# A nanobody on the helical face of toxin RelE2

The surface that this nanobody covered on RelE2, a toxin from Alphaproteobacteria, was largely helical. Aspartate and glutamate side chains lay there alongside a nonpolar patch of leucine and isoleucine.

Target sequence: MNIKFSGRAEADLDAIHDYIARHNEAAAERVIQRILQAVAVLENFPLLGRDGSVDGTREFPIARLPYFVVYRIVDEAQLRVLTIMHTARQYPPS

Starting nanobody sequence: EVQLVESGGGVVQPGRSLRLSCAASGFFISFYSMHWVRQAPGKGLEWIGNIGSDGSTNYNPSLKSLVTISRDDSTNTLYLQMNSLRAEDTAIYYCARALFRSRRLNYWGKGTLVTVSS

In silico complex, binder last:
């Protein structure tokens, strides 16, 4: 199973990195690597995510981080990461 | 800690080939776009090329026939093969890691000096 990141998912990774790195570069690096490692698990186990709220998508929470991966299984050979969501994003922004 | 350490530089005769190495630690190079950049004495930075996380390569058109970028994921090492070296290839050669969307090079190695003596 080949993993491809959408342009939105790539922008999400940059934004997550930049947000954390403003105060702690080492923490930003650790968070990004944990997200990438979680996505790599889906390469071998694409059905680990639950059915998503949008038809045709799946959602995989990242253990002990406030993020989950939204992805789609395109076919037997390809998985596409659509976005990386913060678990609190639907709350009103301050 | 993210580290990139280039090696394999030195003095070489024109027309010879040279392979540079970049040992990475603190991250897996297979997850990132990895780049080679050089700076000749008194000149600006010149991008050589990259290898993406999917293994695809892109090269500076002016260097494309002379260089090859590869990696070995089991040793976490990036390579630059350079052929038919000329005096103008004298430079400090750096490896660097890019961000995912913006392509900013946010981590750099110390560089390795290649001197092509004619």
């Amino acid at each position: 199973m080949n993993i491809k990141f959408s342009g939105r998912a790539e922008a999400d990774l940059d934004a997550i990195h930049d947000y954390i790195a403003r105060h702690n570069e080492a923490a930003a690096e650790r968070v990004i690597q944990r997200i990438l490692q979680a996505v790599a698990v889906l390469e071998n186990f694409p059905l680990l995510g639950r059915d998503g709220s949008v038809d045709g998508t799946r959602e995989f929470p990242i253990a002990r981080l406030p993020y989950f991966v939204v992805y789609r299984i395109v076919d037997e050979a390809q998985l596409r990461v659509l976005t990386i969501m913060h678990t609190a994003r639907q709350y009103p922004p301050s | 800690e993210v580290q990139l350490v280039e090696s394999g530089g030195g003095v070489v005769q024109p027309g010879r080939s040279l392979r540079l190495s970049c040992a990475a630690s603190g991250f897996f190079i297979s997850f990132y776009s990895m780049h080679w950049v050089r700076q000749a004495p008194g000149k600006g930075l010149e991008w050589i090329g990259n290898i993406g996380s999917d293994g695809s390569t892109n090269y500076n058109p002016s260097l494309k026939s002379l260089v090859t970028i590869s990696r070995d994921d089991s040793t976490n090492t990036l390579y630059l093969q350079m052929n038919s070296l000329r005096a103008e290839d004298t430079a400090i050669y750096y490896c660097a890691r890019a961000l995912f969307r913006s392509r900013r090079l946010n981590y750099w190695g110390k560089g390795t000096l290649v001197t092509v003596s004619s």

All structures and binding changes described here were computed, and none was measured in the laboratory. Residues are numbered sequentially along each chain, without an antibody numbering scheme.

In the starting model, the binder's third complementarity-determining loop (CDR3) supplied most of the contacts. Its Phe100 lay against the nonpolar patch, the backbone of residues 100 to 102 hydrogen-bonded to target Asp14, and Arg97, Arg101 and Arg104 paired with target Glu29, Glu10 and Asp18, respectively. From the first loop (CDR1), Phe31 and Tyr32 rested on target Leu36.

## S102T

The predicted effect of S102T on binding, judged against the starting design, was a large reduction. Ser102 in CDR3 had bonded to target Asp14 through its backbone, whereas the mutant could not be placed reliably on the target. Threonine's branched side chain may have disturbed the loop shape that presented this bond.

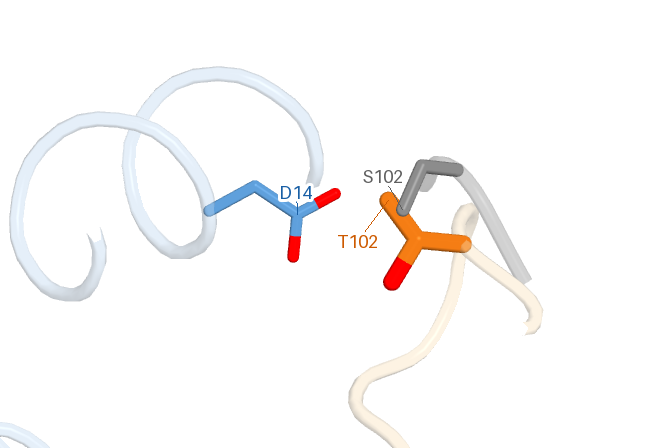
S102T beside target Asp14, with the old side chain in gray, the new one in orange and the target in blue. Each close-up shows one of several predicted models, with close polar atoms joined by dashes; the text counts only contacts that most of the models share.

## F100W

Against the target, the F100W form was predicted to perform far worse than the starting design. Binder Phe100 had nestled among target Glu10, Leu13, Ile32 and Leu36, and with tryptophan no dependable complex emerged. The larger indole was probably too bulky for that space.

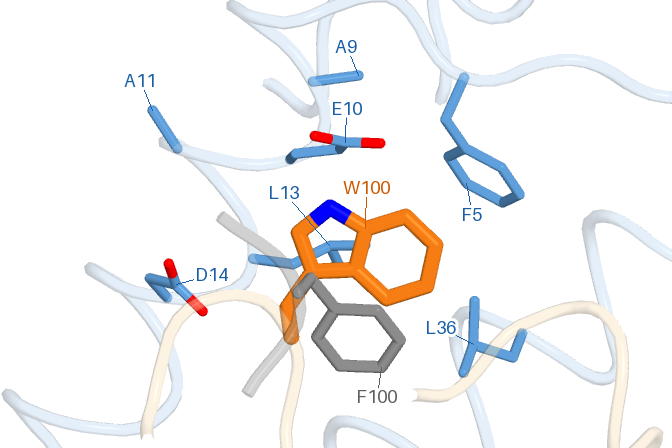
F100W among target Phe5, Glu10, Leu13, Asp14, Leu36 and their neighbours.

## Y107R

For Y107R, the computed consequence for complex formation was a gain over the starting design. Tyr107 in CDR3 had leaned on target Glu25 and hydrogen-bonded to it. Arginine kept the packing and formed salt bridges with both Glu25 and Glu29, suggesting that a positive charge suited this acidic pair. The edit was carried forward.

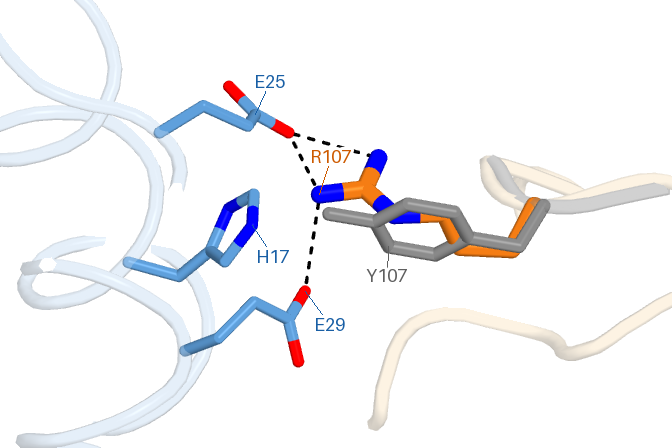
Y107R with target His17, Glu25 and Glu29.

## R97K+R101T+N106Y

After R97K+R101T+N106Y, the binder was expected to show a large loss in affinity relative to the best design so far. In CDR3, Arg97 had paired with target Glu29, Arg101 had contacted target Glu10, Ala11 and Asp14, and Asn106 had only grazed target His17. The mutant's binding geometry was too uncertain to interpret, and the loss could not be assigned to any one edit.

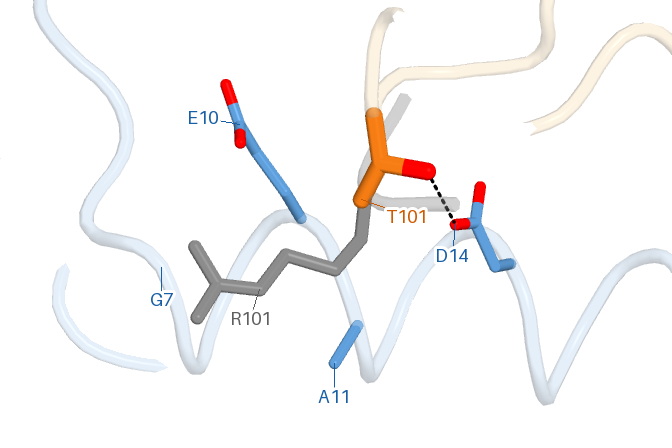
R101T with target Gly7, Glu10, Ala11 and Asp14.

## L99R

Within the binder, the L99R change increased predicted affinity over the best design so far. Leu99 in CDR3 had rested on target His17, while arginine lay along target Asp14 and formed a salt bridge with Asp18. Binder Arg104 gave up its own bridge to Asp18, and binder Tyr32 gained a hydrogen bond to target Gln33. A long cationic side chain apparently matched the two aspartates better than leucine did. L99R was retained alongside Y107R.

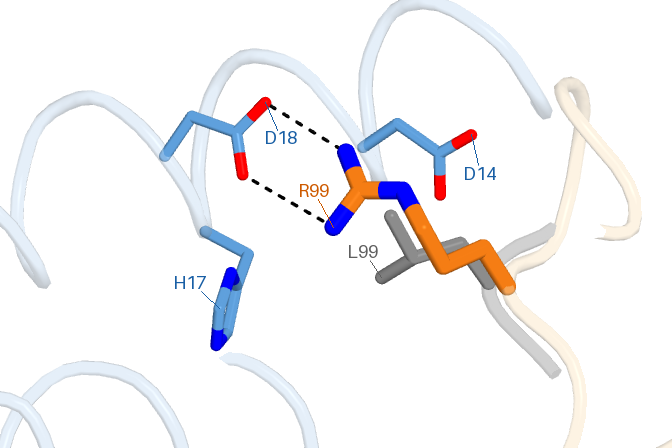
L99R with target Asp14, His17 and Asp18.

## R99S

Judged against the best design so far, the modelled effect of R99S on binding was a reduction. Serine scarcely reached target Asp14 and lost the salt bridge to Asp18. Binder Arg104 resumed its pairing with Asp18, but this seemed an incomplete substitute for arginine at position 99.

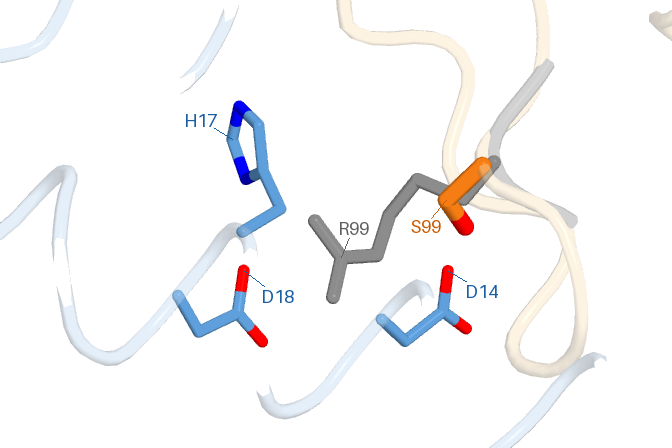
R99S with target Asp14, His17 and Asp18.

## R97L

The R97L form performed far worse in prediction than the best design so far. Leucine removed the charge with which binder Arg97 had engaged target Glu29, and the mutant had no trustworthy placement. Loss of that salt bridge was a plausible cause, although a change in CDR3 shape could also have contributed.

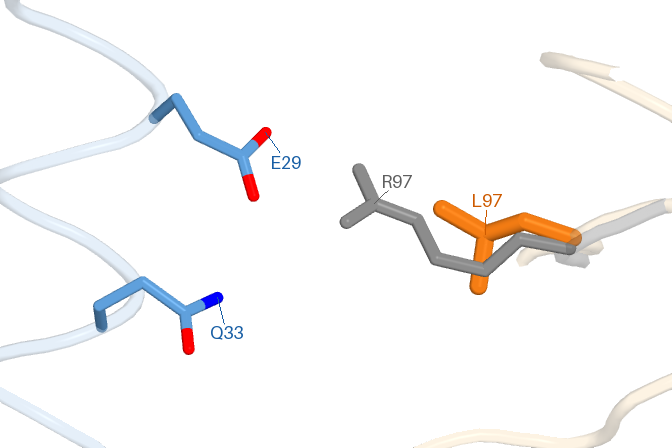
R97L laid onto the earlier design's pose, with target Glu29 and Gln33.

## R97N

The predicted consequence of R97N for complex formation was a large loss against the best design so far. Asparagine made no consistent target contact in place of the bridge to Glu29. Binder Val2 and Tyr32 also lost their contacts, while binder Phe27 settled on target Glu29, and binder Phe28 and Phe31 on target Gln33. This rearrangement suggested that Arg97 helped to position the neighbouring parts of the interface.

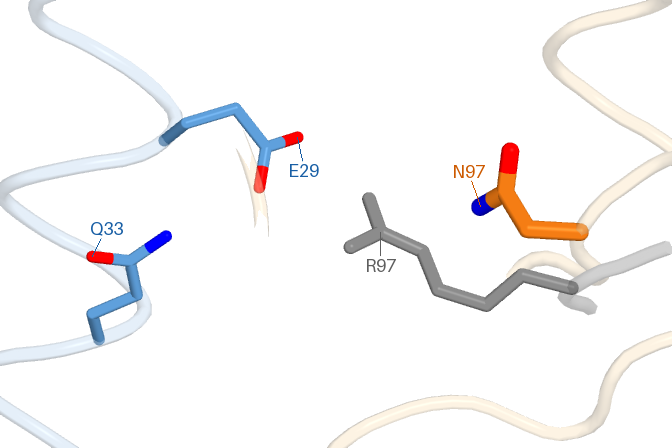
R97N with target Glu29 and Gln33.

## F28D+R101A+R107L

After F28D+R101A+R107L, the binder showed a computed gain in affinity over the best design so far. In CDR1, Asp28 was as peripheral as Phe28 had been, just brushing target Gln33. Binder Ala101 lost arginine's contact with target Gly7 but kept the packing against Glu10 and Ala11 and the backbone bond to Asp14. Binder Leu107 gave up the salt bridges to target Glu25 and Glu29, while binder Phe31 gained a contact with target Phe5.

These contacts did not readily explain the gain, and no edit could be credited alone. The result did indicate that the arginines at 101 and 107 were dispensable in this combination. All three edits were carried forward.

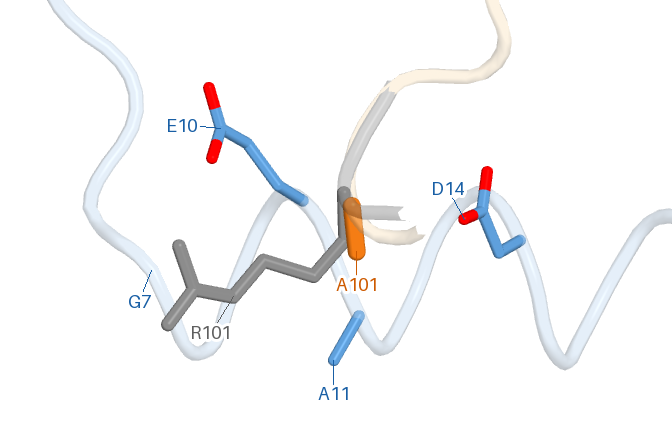
R101A with target Gly7, Glu10, Ala11 and Asp14.

## R99H

The R99H change sharply decreased predicted affinity relative to the best design so far. In that design, binder Arg99 formed salt bridges with both target Asp14 and Asp18 and hydrogen-bonded to the Asp14 backbone. Histidine made a hydrogen bond to Asp14 and lay against it and target His17. Being shorter and mostly uncharged, it presumably could not replace the ionic contacts.

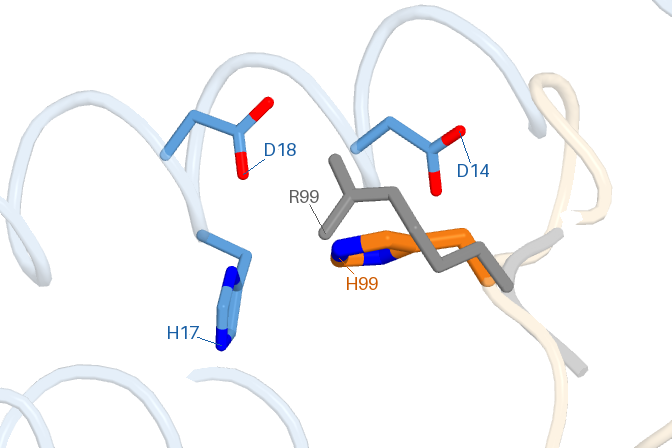
R99H with target Asp14, His17 and Asp18.

## R99N

The computed effect of R99N on binding, set against the best design so far, was a large reduction. Asparagine still touched target Asp14, but the salt bridges and the hydrogen bond were gone. As with serine and histidine, polarity alone appeared insufficient at this position.

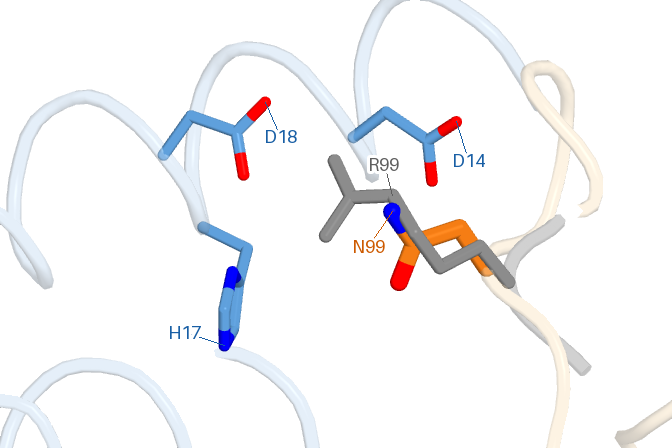
R99N with target Asp14, His17 and Asp18.

## F100K

Against the target, the F100K form was expected to fare far worse than the best design so far. The ring of binder Phe100 had covered target Glu10, Leu13 and Leu36, and the lysine mutant yielded no credible bound arrangement. Despite the acidic residues nearby, a flexible charged chain was probably a poor partner for the two leucines.

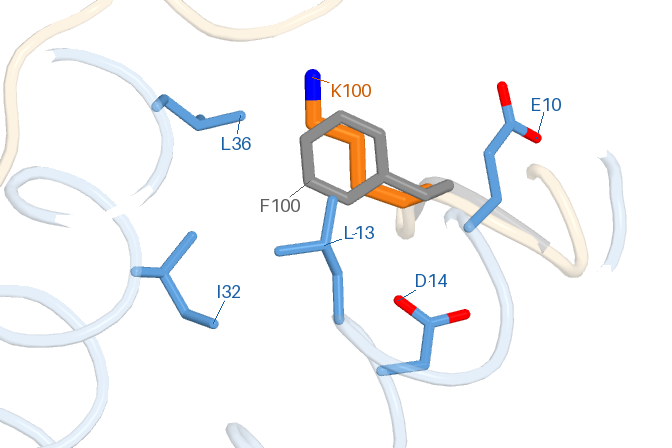
F100K with target Glu10, Leu13, Asp14, Ile32 and Leu36.

## G26L+F100I+R103Y

For G26L+F100I+R103Y, the modelled consequence was a large loss in binding against the best design so far. Leu26 in CDR1, like glycine, hardly met target Gln33. In CDR3, Ile100 kept target Glu10 and Leu13 but no longer reached Leu36, and Tyr103 replaced a salt bridge to Glu10 with a glancing contact.

Binder Phe31 and Ala101 also parted from target Phe5 and Ala11, respectively, though binder Phe27 gained target Gln33. Either CDR3 edit could have been costly, but the combination did not separate their effects.

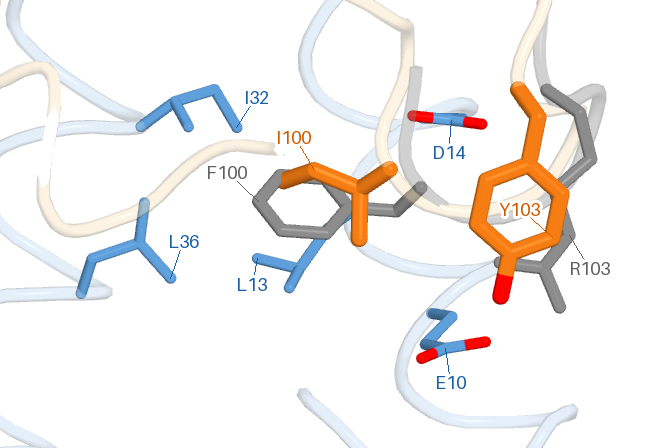
F100I+R103Y with target Glu10, Leu13, Asp14, Ile32 and Leu36.

## G26S

Within the binder, G26S left predicted affinity about level with the best design so far. Serine, like glycine, only skimmed target Gln33, so this CDR1 position seemed to have room for a small side chain but little use for one. Gly26 was kept.

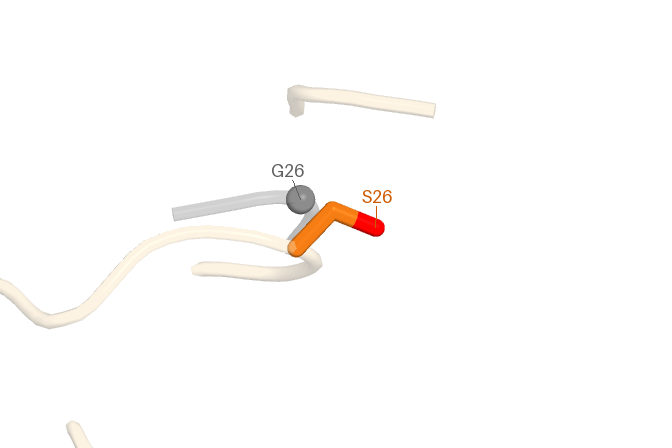
G26S, with no target residue close enough to be drawn.

## F100N

The predicted effect of F100N, judged against the best design so far, was a steep reduction in binding. No reliable complex was obtained once binder Phe100 became asparagine. A small polar amide was unlikely to cover target Leu13 and Leu36 as the phenyl ring had.

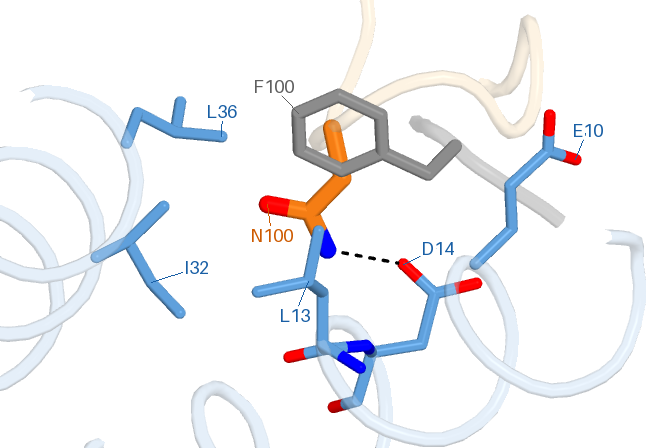
F100N with target Glu10, Leu13, Asp14, Ile32 and Leu36.

## F100Y

The F100Y form was computed to perform far worse than the best design so far. Tyrosine preserved the packing against target Glu10, Leu13 and Leu36 and the backbone bond to Asp14, although binder Phe31 lost target Phe5. So modest a change in contacts did not account for the size of the loss. One possibility was that the added hydroxyl was poorly accommodated in a snug, nonpolar site.

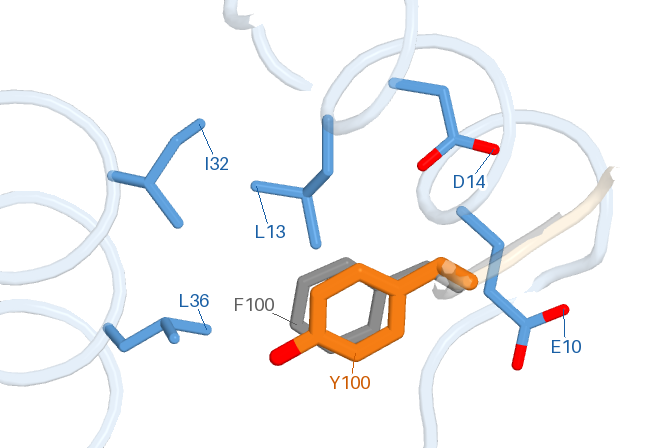
F100Y with target Glu10, Leu13, Asp14, Ile32 and Leu36.

## Y32W

For Y32W, predicted complex formation showed no clear difference from the best design so far. In CDR1, tryptophan gave up tyrosine's hydrogen bond to target Gln33, stayed on Leu36 and added target Ile32. Binder Phe31 meanwhile exchanged target Phe5 for Gln33 and Gln37. The new packing may have balanced what was lost, and Tyr32 was kept.

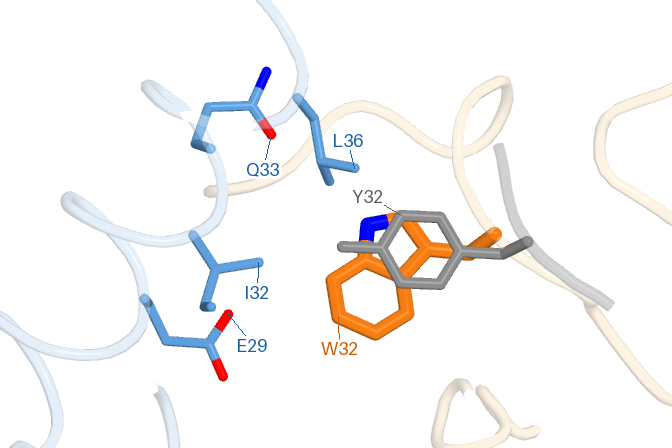
Y32W with target Glu29, Ile32, Gln33 and Leu36.

## Y32F+R99L+A101S

After Y32F+R99L+A101S, the binder was expected to lose much affinity relative to the best design so far. Its Phe32 stayed on target Leu36 but could not hydrogen-bond to Gln33. Its Leu99 rested on target His17, abandoning both aspartates, and its Ser101 added a hydrogen bond to target Asp14 while losing Ala11.

Binder Phe100 gained target Ile32, and binder Arg104 paired again with Asp18. Removal of Arg99 was a likely contributor, given the single edits at that position, but its share was not isolated.

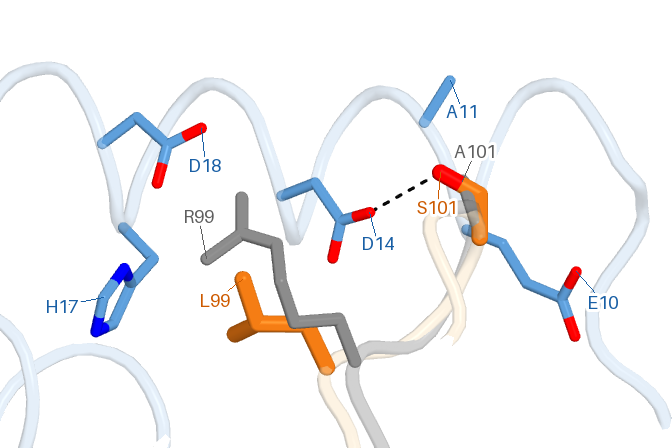
R99L+A101S with target Glu10, Ala11, Asp14, His17 and Asp18.

## F31S+Y32F+R99K

The F31S+Y32F+R99K change greatly decreased modelled affinity compared with the best design so far. It removed the binder's Phe31 ring from target Phe5, Leu36 and Ala40, the Tyr32 hydroxyl from target Gln33, and the Arg99 guanidinium from target Asp14 and Asp18. The mutant could not be positioned with any certainty. Keeping a positive charge at 99 was not enough in this combination, although lysine was never tested alone.

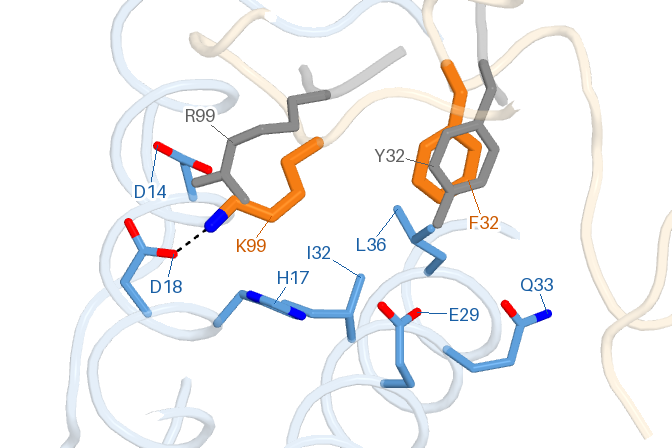
Y32F+R99K with target Asp14, His17, Asp18, Glu29, Ile32, Gln33 and Leu36.

## The final design: F28D+L99R+R101A+Y107L

The best design overall carried F28D+L99R+R101A+Y107L and was predicted to bind far better than the starting nanobody.

Final sequence: EVQLVESGGGVVQPGRSLRLSCAASGFDISFYSMHWVRQAPGKGLEWIGNIGSDGSTNYNPSLKSLVTISRDDSTNTLYLQMNSLRAEDTAIYYCARARFASRRLNLWGKGTLVTVSS

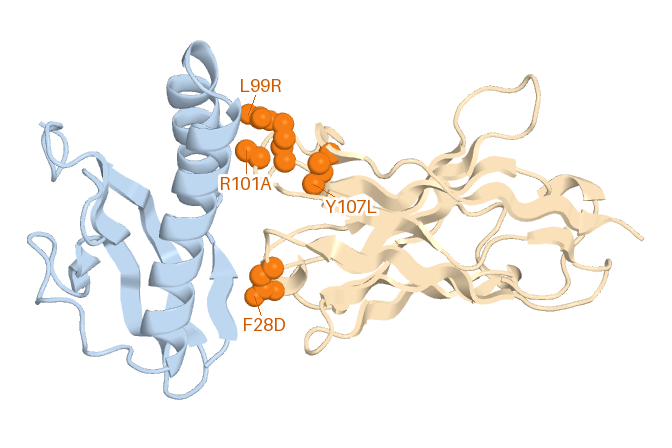
The whole final complex, with the target in pale blue, the binder in pale orange and the side chains that differ from the start as orange spheres.

On this face of RelE2, the predictions favored a closely fitted phenyl ring flanked by arginines. Binder position 100 called for phenylalanine against target Leu13 and Leu36, position 97 for arginine opposite target Glu29, and position 99 for arginine spanning target Asp14 and Asp18. The backbone of binder residues 100 to 102 also held Asp14, with alanine sufficient at 101 and serine preferred to threonine at 102.

Around this core, the favored model paired binder Arg103 with target Glu10 and laid binder Phe31 over target Phe5, Leu36 and Ala40, though neither position was varied alone. Binder position 32 accepted tyrosine or tryptophan against Leu36, and positions 26, 28 and 107 appeared more permissive. The predictions argued against larger, polar or charged replacements for Phe100, even tyrosine, and against shorter, neutral side chains at 97 or 99. They favored well-placed positive charges over sheer number, since the best design had shed two arginines along the way.